A tryptophan followed by a valine and a proline gave this site its character, forming a hydrophobic stretch of strand next to a loop containing aspartate and glutamine. The target was an AMP-activated protein kinase glycogen-binding domain-containing protein from the PVC group, and the binder was a 116-residue nanobody. Nothing was tested at the bench: the structures and all effects on binding were a model's predictions.

Target sequence: MTTQSTKGRKRVRFQLRADPGSTVCVAGSFNEWDPAKKKMKYTGSVYAATLMLHPGRYEYKFVVDDIWCVDPECPDWVPNDQGSLNSVIVVA

Starting nanobody: QVQLQESGGGLVQAGGSLRLSCAASGNISGIQYQGWYRQAPGKEREFVAGIIGRYTFYADSVKGRFTISRDNAKNTVYLQMNSLKPEDTAVYYCAAFDIRIDKTYWGQGTQVTVSS

The predicted pose of the binder on its target:
């Protein structure tokens, strides 16, 4: 069993351009696909959140008022087991 | 509305080959992803292969043996399956995903049976 140090994590910013008044979350392989773990904040033009992630490859989606969608501003998408797509981010 | 129709399934001996076809019809203008999935008896459906534009994706269990391709003139996606094994036995489903409305369309499936 191996544990990794938290000192290797990088700041990773997620953003989604959407109208204010929605509940926007990010879910992915980094948080057990649980949108309740990371709600994004409206910053006047975009919803944004920053996560600290170890280097690696992650898959994610945004959840807007309970509707799951890919990141439209990041066109790196891959198939999932549900017949749809996930967004991909690689943290260097 | 999008309709998908699979064909090309059947019975084949281990080591053999089959080519599956998935013809798409209807309002396909929003379809950006197409793929193949399979479901064996008693198991959950699993991803086999997918295509987005010119990029292709494969499950580890089929890499090197299966090839997905698309004929845009015929609106048809193919799955060439070589070096078939008994564990490839399943109902194969074609899927198409409209990314703009987050909607997946499924075919009715075609049976592939690989005998030893």
């Amino acid at each position: 069993m191996t544990t990794q140090s938290t000192k290797g994590r990088k700041r990773v910013r997620f953003q989604l351009r959407a109208d204010p008044g929605s509940t926007v979350c990010v879910a992915g392989s980094f948080n057990e696909w649980d949108p309740a773990k990371k709600k994004m904040k409206y910053t006047g033009s975009v919803y944004a959140a920053t996560l600290m992630l170890h280097p690696g490859r992650y898959e994610y989606k945004f959840v807007v008022d309970d509707i799951w969608c890919v990141d439209p501003e990041c066109p790196d998408w891959v198939p999932n087991d549900q017949g749809s797509l996930n967004s991909v981010i690689v943290v260097a | 509305q999008v309709q998908l129709q699979e064909s090309g399934g059947g019975l084949v001996q281990a080591g053999g080959s089959l080519r599956l076809s998935c013809a798409a019809s209807g309002n396909i203008s929003g379809i950006q992803y197409q793929g193949w999935y399979r479901q064996a008896p008693g198991k959950e459906r699993e991803f086999v292969a997918g295509i987005i534009g010119r990029y292709t994706f494969y499950a580890d269990s089929v890499k090197g043996r299966f090839t997905i391709s698309r004929d845009n003139a015929k609106n048809t996606v193919y799955l060439q399956m070589n070096s078939l094994k008994p564990e490839d036995t399943a109902v194969y489903y074609c899927a198409a995903f409209d990314i703009r409305i987050d909607k997946t369309y499924w075919g009715q499936g075609t049976q592939v049976t690989v005998s030893s």

Numbering ran sequentially along each chain, not by an antibody scheme. Initially, binder Y33, F47, I52 and F57 lay against target V78, P79 and L85, while CDR3 reached from V70 and W77 to G83, S84 and L85. Each variant was made from the best design so far, the baseline.

The first replacement was F to A at position 57 in CDR2, where the ring had rested on target V78 and P79. Predicted affinity fell. The variant could not be placed reliably, perhaps because a methyl group was too small to cover this hydrophobic patch.

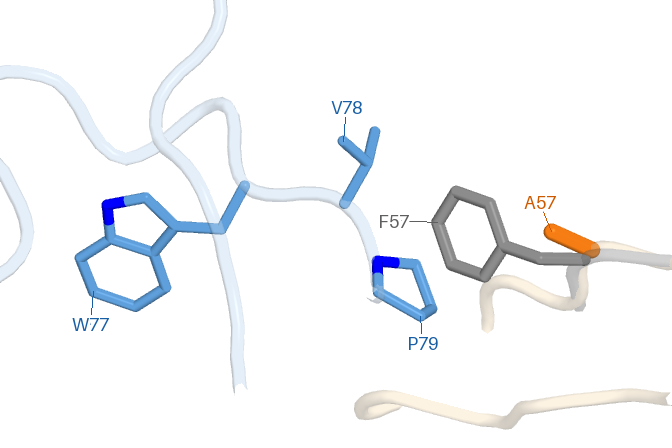
F to A at position 57, overlaid on the earlier pose near target W77, V78 and P79, with the old side chain gray, the new one orange and target residues blue. The close-ups each come from a single predicted structure, whose polar contacts are dashed; the text follows the consensus of the predictions, so the two can differ.

In CDR3, I to F at position 99 changed a residue that had touched target V70 and W77. The predicted effect was negative. No dependable binding mode emerged, and the larger, rigid ring may have fitted poorly where a branched chain had sat.

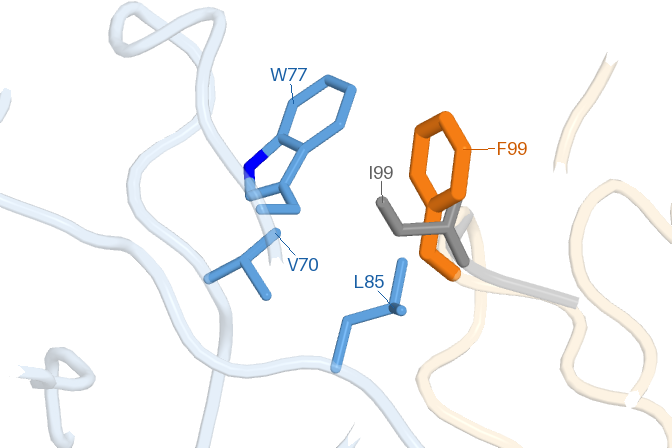
I to F at position 99, with target V70, W77 and L85.

Next came Y to R at position 55, a CDR2 tyrosine with no consistent target contact. Predicted affinity rose, and this variant became the baseline. The arginine hydrogen-bonded to the backbone of target W77. Its long reach probably helped, and its positive charge plausibly suited the neighbouring target D76.

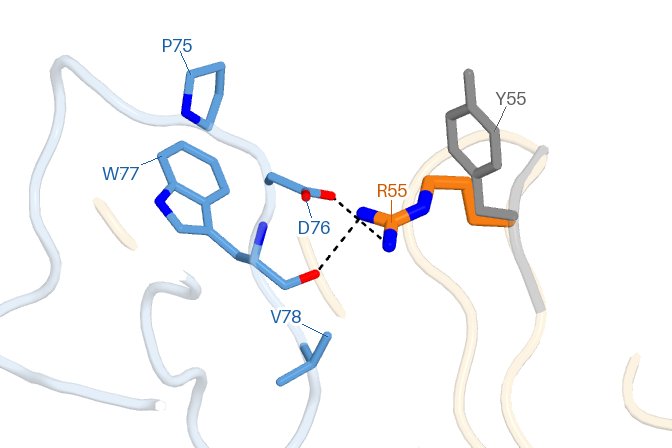
Y to R at position 55, with target P75, D76, W77 and V78.

One variant combined Y to V at position 33 in CDR1 with I to T at position 99. The tyrosine had lain on target P79 and L85, the isoleucine on V70 and W77. Predicted affinity was much lower, with no convincing placement. Both replacements removed hydrophobic surface, but their effects could not be separated.

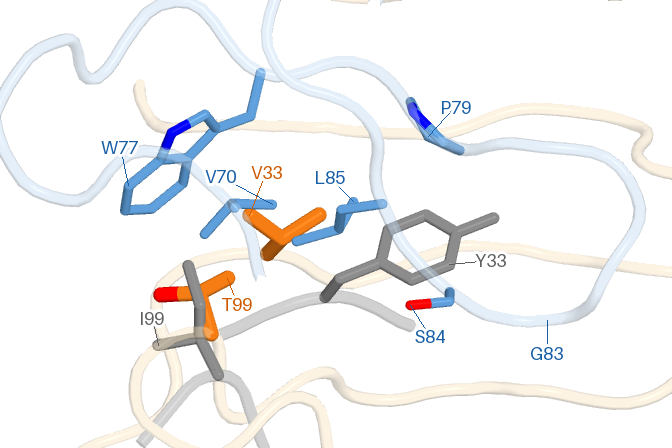
Y to V at position 33 and I to T at position 99, with target V70, W77, P79 and L85.

I to F at position 52 in CDR2 was paired with D to V at position 102 in CDR3, whose original residues had touched target L85 and C69, respectively. Predicted affinity decreased sharply, and the complex remained uncertain. Crowding by the ring or loss of a polar group could have been responsible.

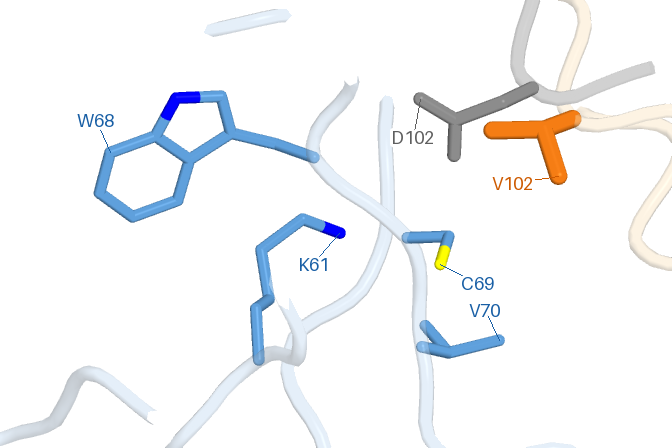
D to V at position 102, with target K61, W68, C69 and V70.

Y to K at position 33 and R to I at position 55 altered the ring on target P79 and L85 and the arginine bonded to W77. The pair was predicted to be very damaging. No trustworthy arrangement was found. Lysine brought charge to a nonpolar patch and isoleucine could not make the side-chain hydrogen bond, so either was suspect.

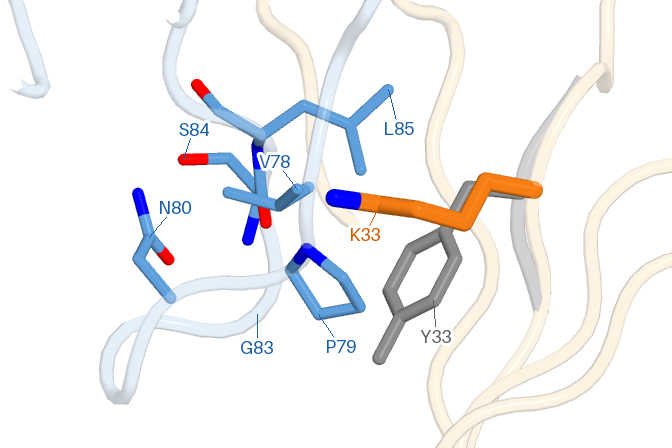
Y to K at position 33, overlaid on the earlier pose near target P79, S84 and L85.

Another variant carried I in place of the F that covered target V78 and P79, an F to I replacement at position 57. It was predicted to be tolerated, and the baseline stayed. Isoleucine touched only P79, while binder D102 exchanged its contact with target C69 for a salt bridge to K61. A ring was apparently not essential here.

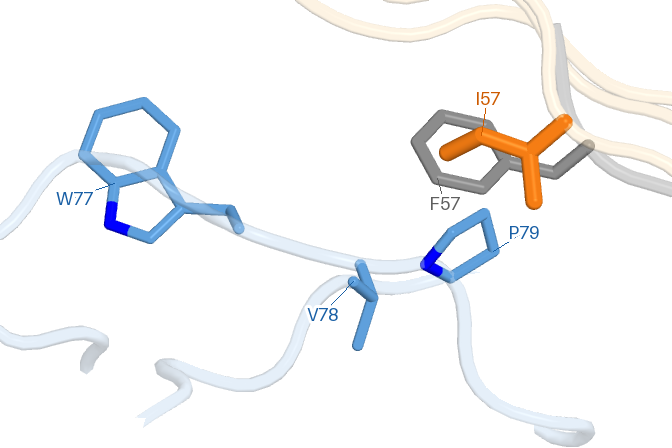
F to I at position 57, with target W77, V78 and P79.

F to M at position 57 replaced that same ring over target V78 and P79. Predicted affinity was lower. Methionine kept only P79, just as isoleucine had, so those contacts did not explain the difference. Its greater flexibility may have made it costlier to hold in place.

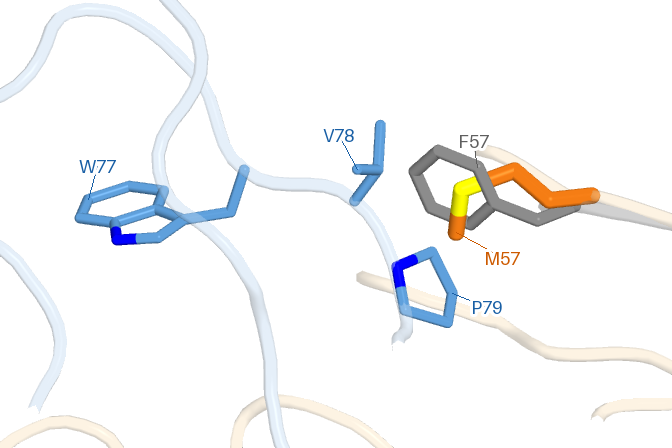
F to M at position 57, with target W77, V78 and P79.

Within CDR3, A to F at position 95 accompanied D to F at position 102. The alanine had only grazed target G83, and the aspartate had lain against C69. The predicted effect was strongly negative. The model found no secure docking, possibly because one or both rings needed more room than was available.

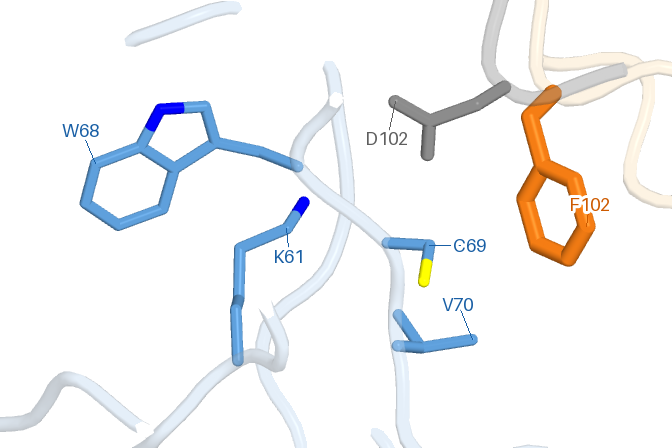
D to F at position 102, overlaid on the earlier pose near target K61, W68, C69 and V70.

F to N at position 97, where a CDR3 ring had covered target S84 and L85, came with D to Y at position 102, beside target C69. Predicted affinity decreased. The asparagine hydrogen-bonded to target S84 but left L85. The tyrosine lay against target K61, W68 and S84, with a main-chain hydrogen bond to W68. Elsewhere, binder R55 switched its backbone partner from target W77 to P75, and binder T104 lost its bond to target G83. The new contacts apparently did not repay the lost ones, though neither replacement could be blamed alone.

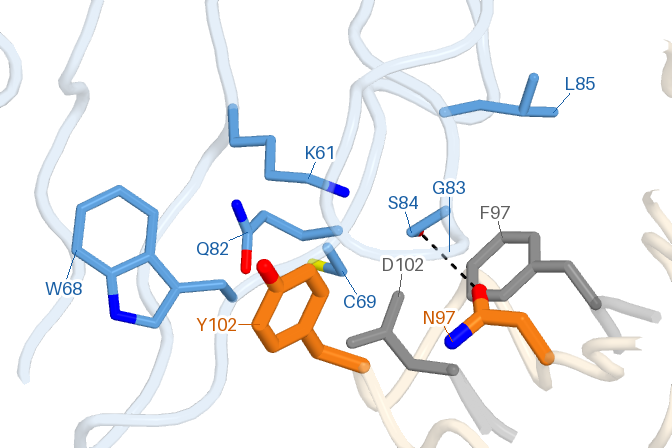
F to N at position 97 and D to Y at position 102, with target K61, W68, S84 and L85.

Y to F at position 33 removed the hydroxyl from the ring on target P79 and L85. Predicted affinity was essentially unchanged, so tyrosine stayed. Phenylalanine kept both partners, with small contact gains for binder Y37 and I52, suggesting that the ring mattered more than its hydroxyl.

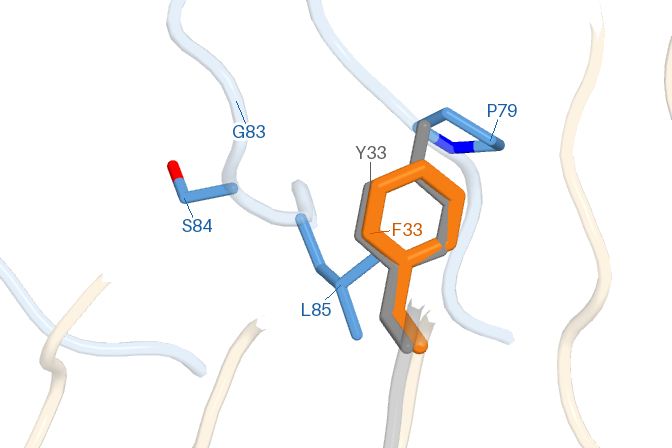
Y to F at position 33, with target P79, G83, S84 and L85.

Y to K at position 33, over target P79 and L85, was then combined with T to F at position 104, a CDR3 threonine that had touched target G83 and hydrogen-bonded to its backbone. Predicted affinity fell steeply, and no reliable complex resulted. Both the lost ring and the added bulk against a closely approached backbone were plausible causes.

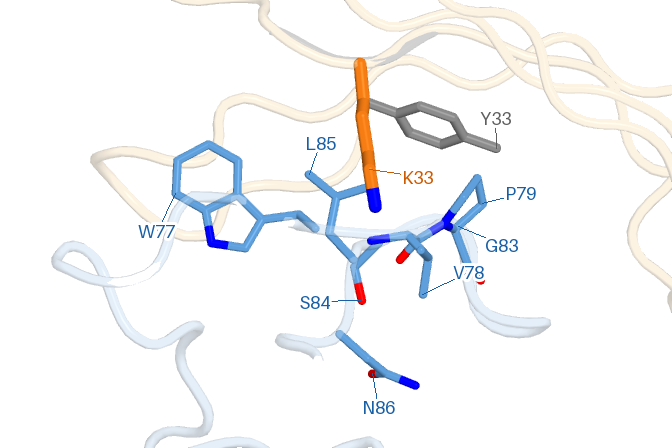
Y to K at position 33, overlaid on the earlier pose near target V78, P79, S84 and L85.

R to T at position 54 in CDR2 and D to E at position 98 in CDR3 involved residues without lasting target contacts. The pair was predicted to be advantageous and was carried forward. Neither new residue engaged the target, but binder I99 gained target L85, and binder D102 left C69 for a salt bridge with K61. An indirect effect on the loops was possible, although the same bridge had appeared earlier without a net predicted gain.

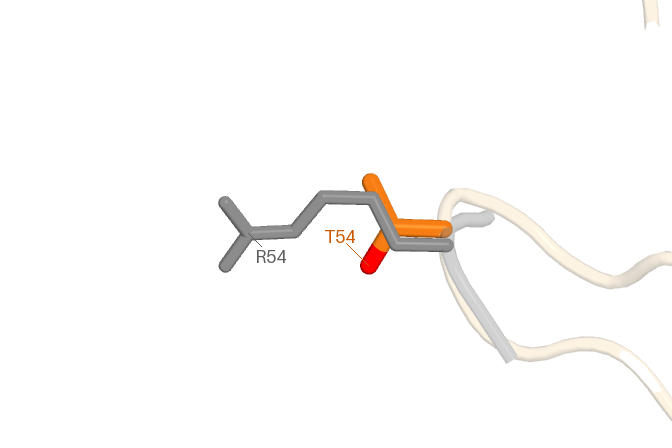
R to T at position 54, with no target residue near enough to draw.

On this baseline, I to L at position 52 was made with D to Q at position 102. The isoleucine had touched target L85, while the aspartate had bridged to K61 and rested on W68. Predicted affinity increased, and both replacements were kept. Leucine reached target W77 as well as L85, and glutamine lay against C69 and hydrogen-bonded to the backbone of V70. Wider hydrophobic coverage, the new bond or both may have outweighed the lost salt bridge.

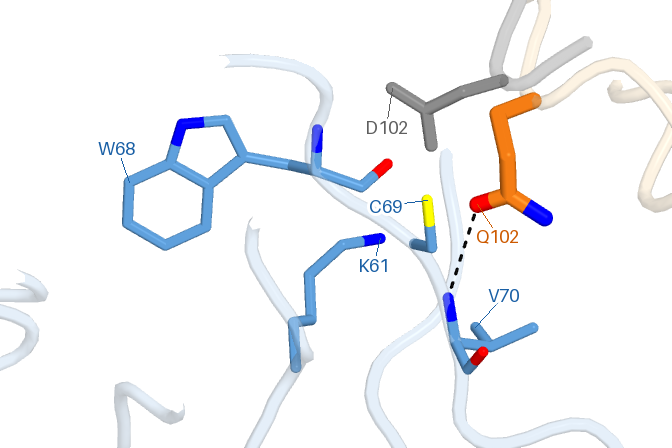
D to Q at position 102, with target K61, W68, C69 and V70.

K to R at position 103 changed a CDR3 residue that had no regular partner on the target. The predicted effect was neutral, and lysine remained. Arginine found no partner either, as might be expected of a conservative exchange outside the contact surface.

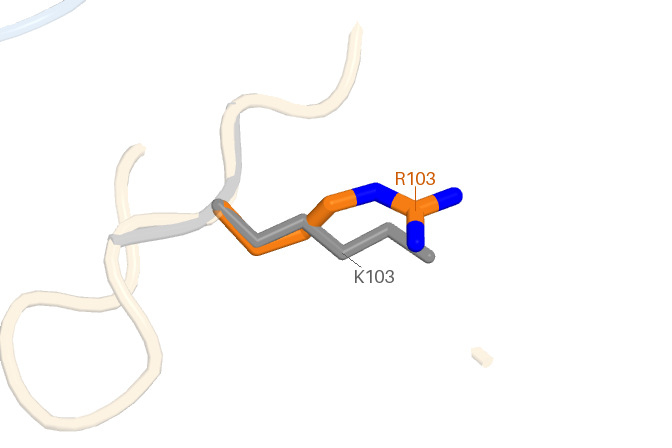
K to R at position 103, with no target residue near enough to draw.

Y to D at position 33 put an acid in place of the ring on target P79 and L85. Predicted affinity was far lower, and the binder could not be positioned with confidence. A short, charged side chain probably left the patch uncovered and was costly to bury. This fitted the results for valine and lysine, which had been tried only in pairs.

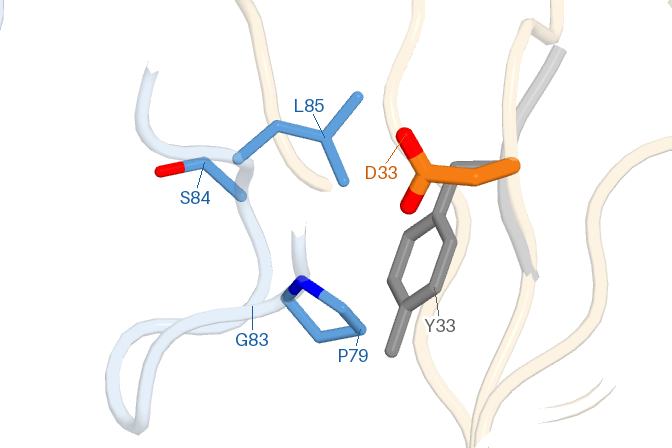
Y to D at position 33, overlaid on the earlier pose near target P79, G83, S84 and L85.

The best design carried L52, T54, R55, E98 and Q102. Its predicted affinity was much higher than at the start, although the modelled interface was only moderately confident.

Final nanobody: QVQLQESGGGLVQAGGSLRLSCAASGNISGIQYQGWYRQAPGKEREFVAGILGTRTFYADSVKGRFTISRDNAKNTVYLQMNSLKPEDTAVYYCAAFEIRIQKTYWGQGTQVTVSS

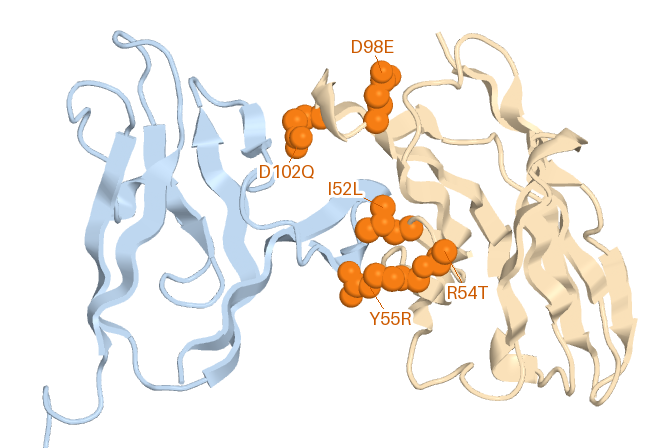
The final complex, with the target pale blue, the binder pale orange and side chains differing from the start as orange spheres.

For this target, the predictions favored hydrophobic cover over W77, V78, P79 and L85. On the binder, that meant an aromatic ring at position 33, phenylalanine or isoleucine at 57, and aliphatic chains at 52 and 99, with F97 retained over target S84 and L85. Binder framework residues Y37, F47 and W106, never varied, completed the surface from target P79 to G83.

Around that core, the predictions favored polar side chains able to reach the target's backbone. Binder R55 bonded to target W77 and, in the final model, formed a salt bridge with D76. Binder Q102, introduced together with L52, bonded to target V70, and binder T104 to target G83. The predictions argued against aspartate at position 33, alanine or methionine at 57, and phenylalanine at 99. With less certainty, because they were tried only in pairs, they also discouraged lysine or valine at 33, asparagine at 97, valine at 102, and aromatic rings at 52, 95, 102 and 104.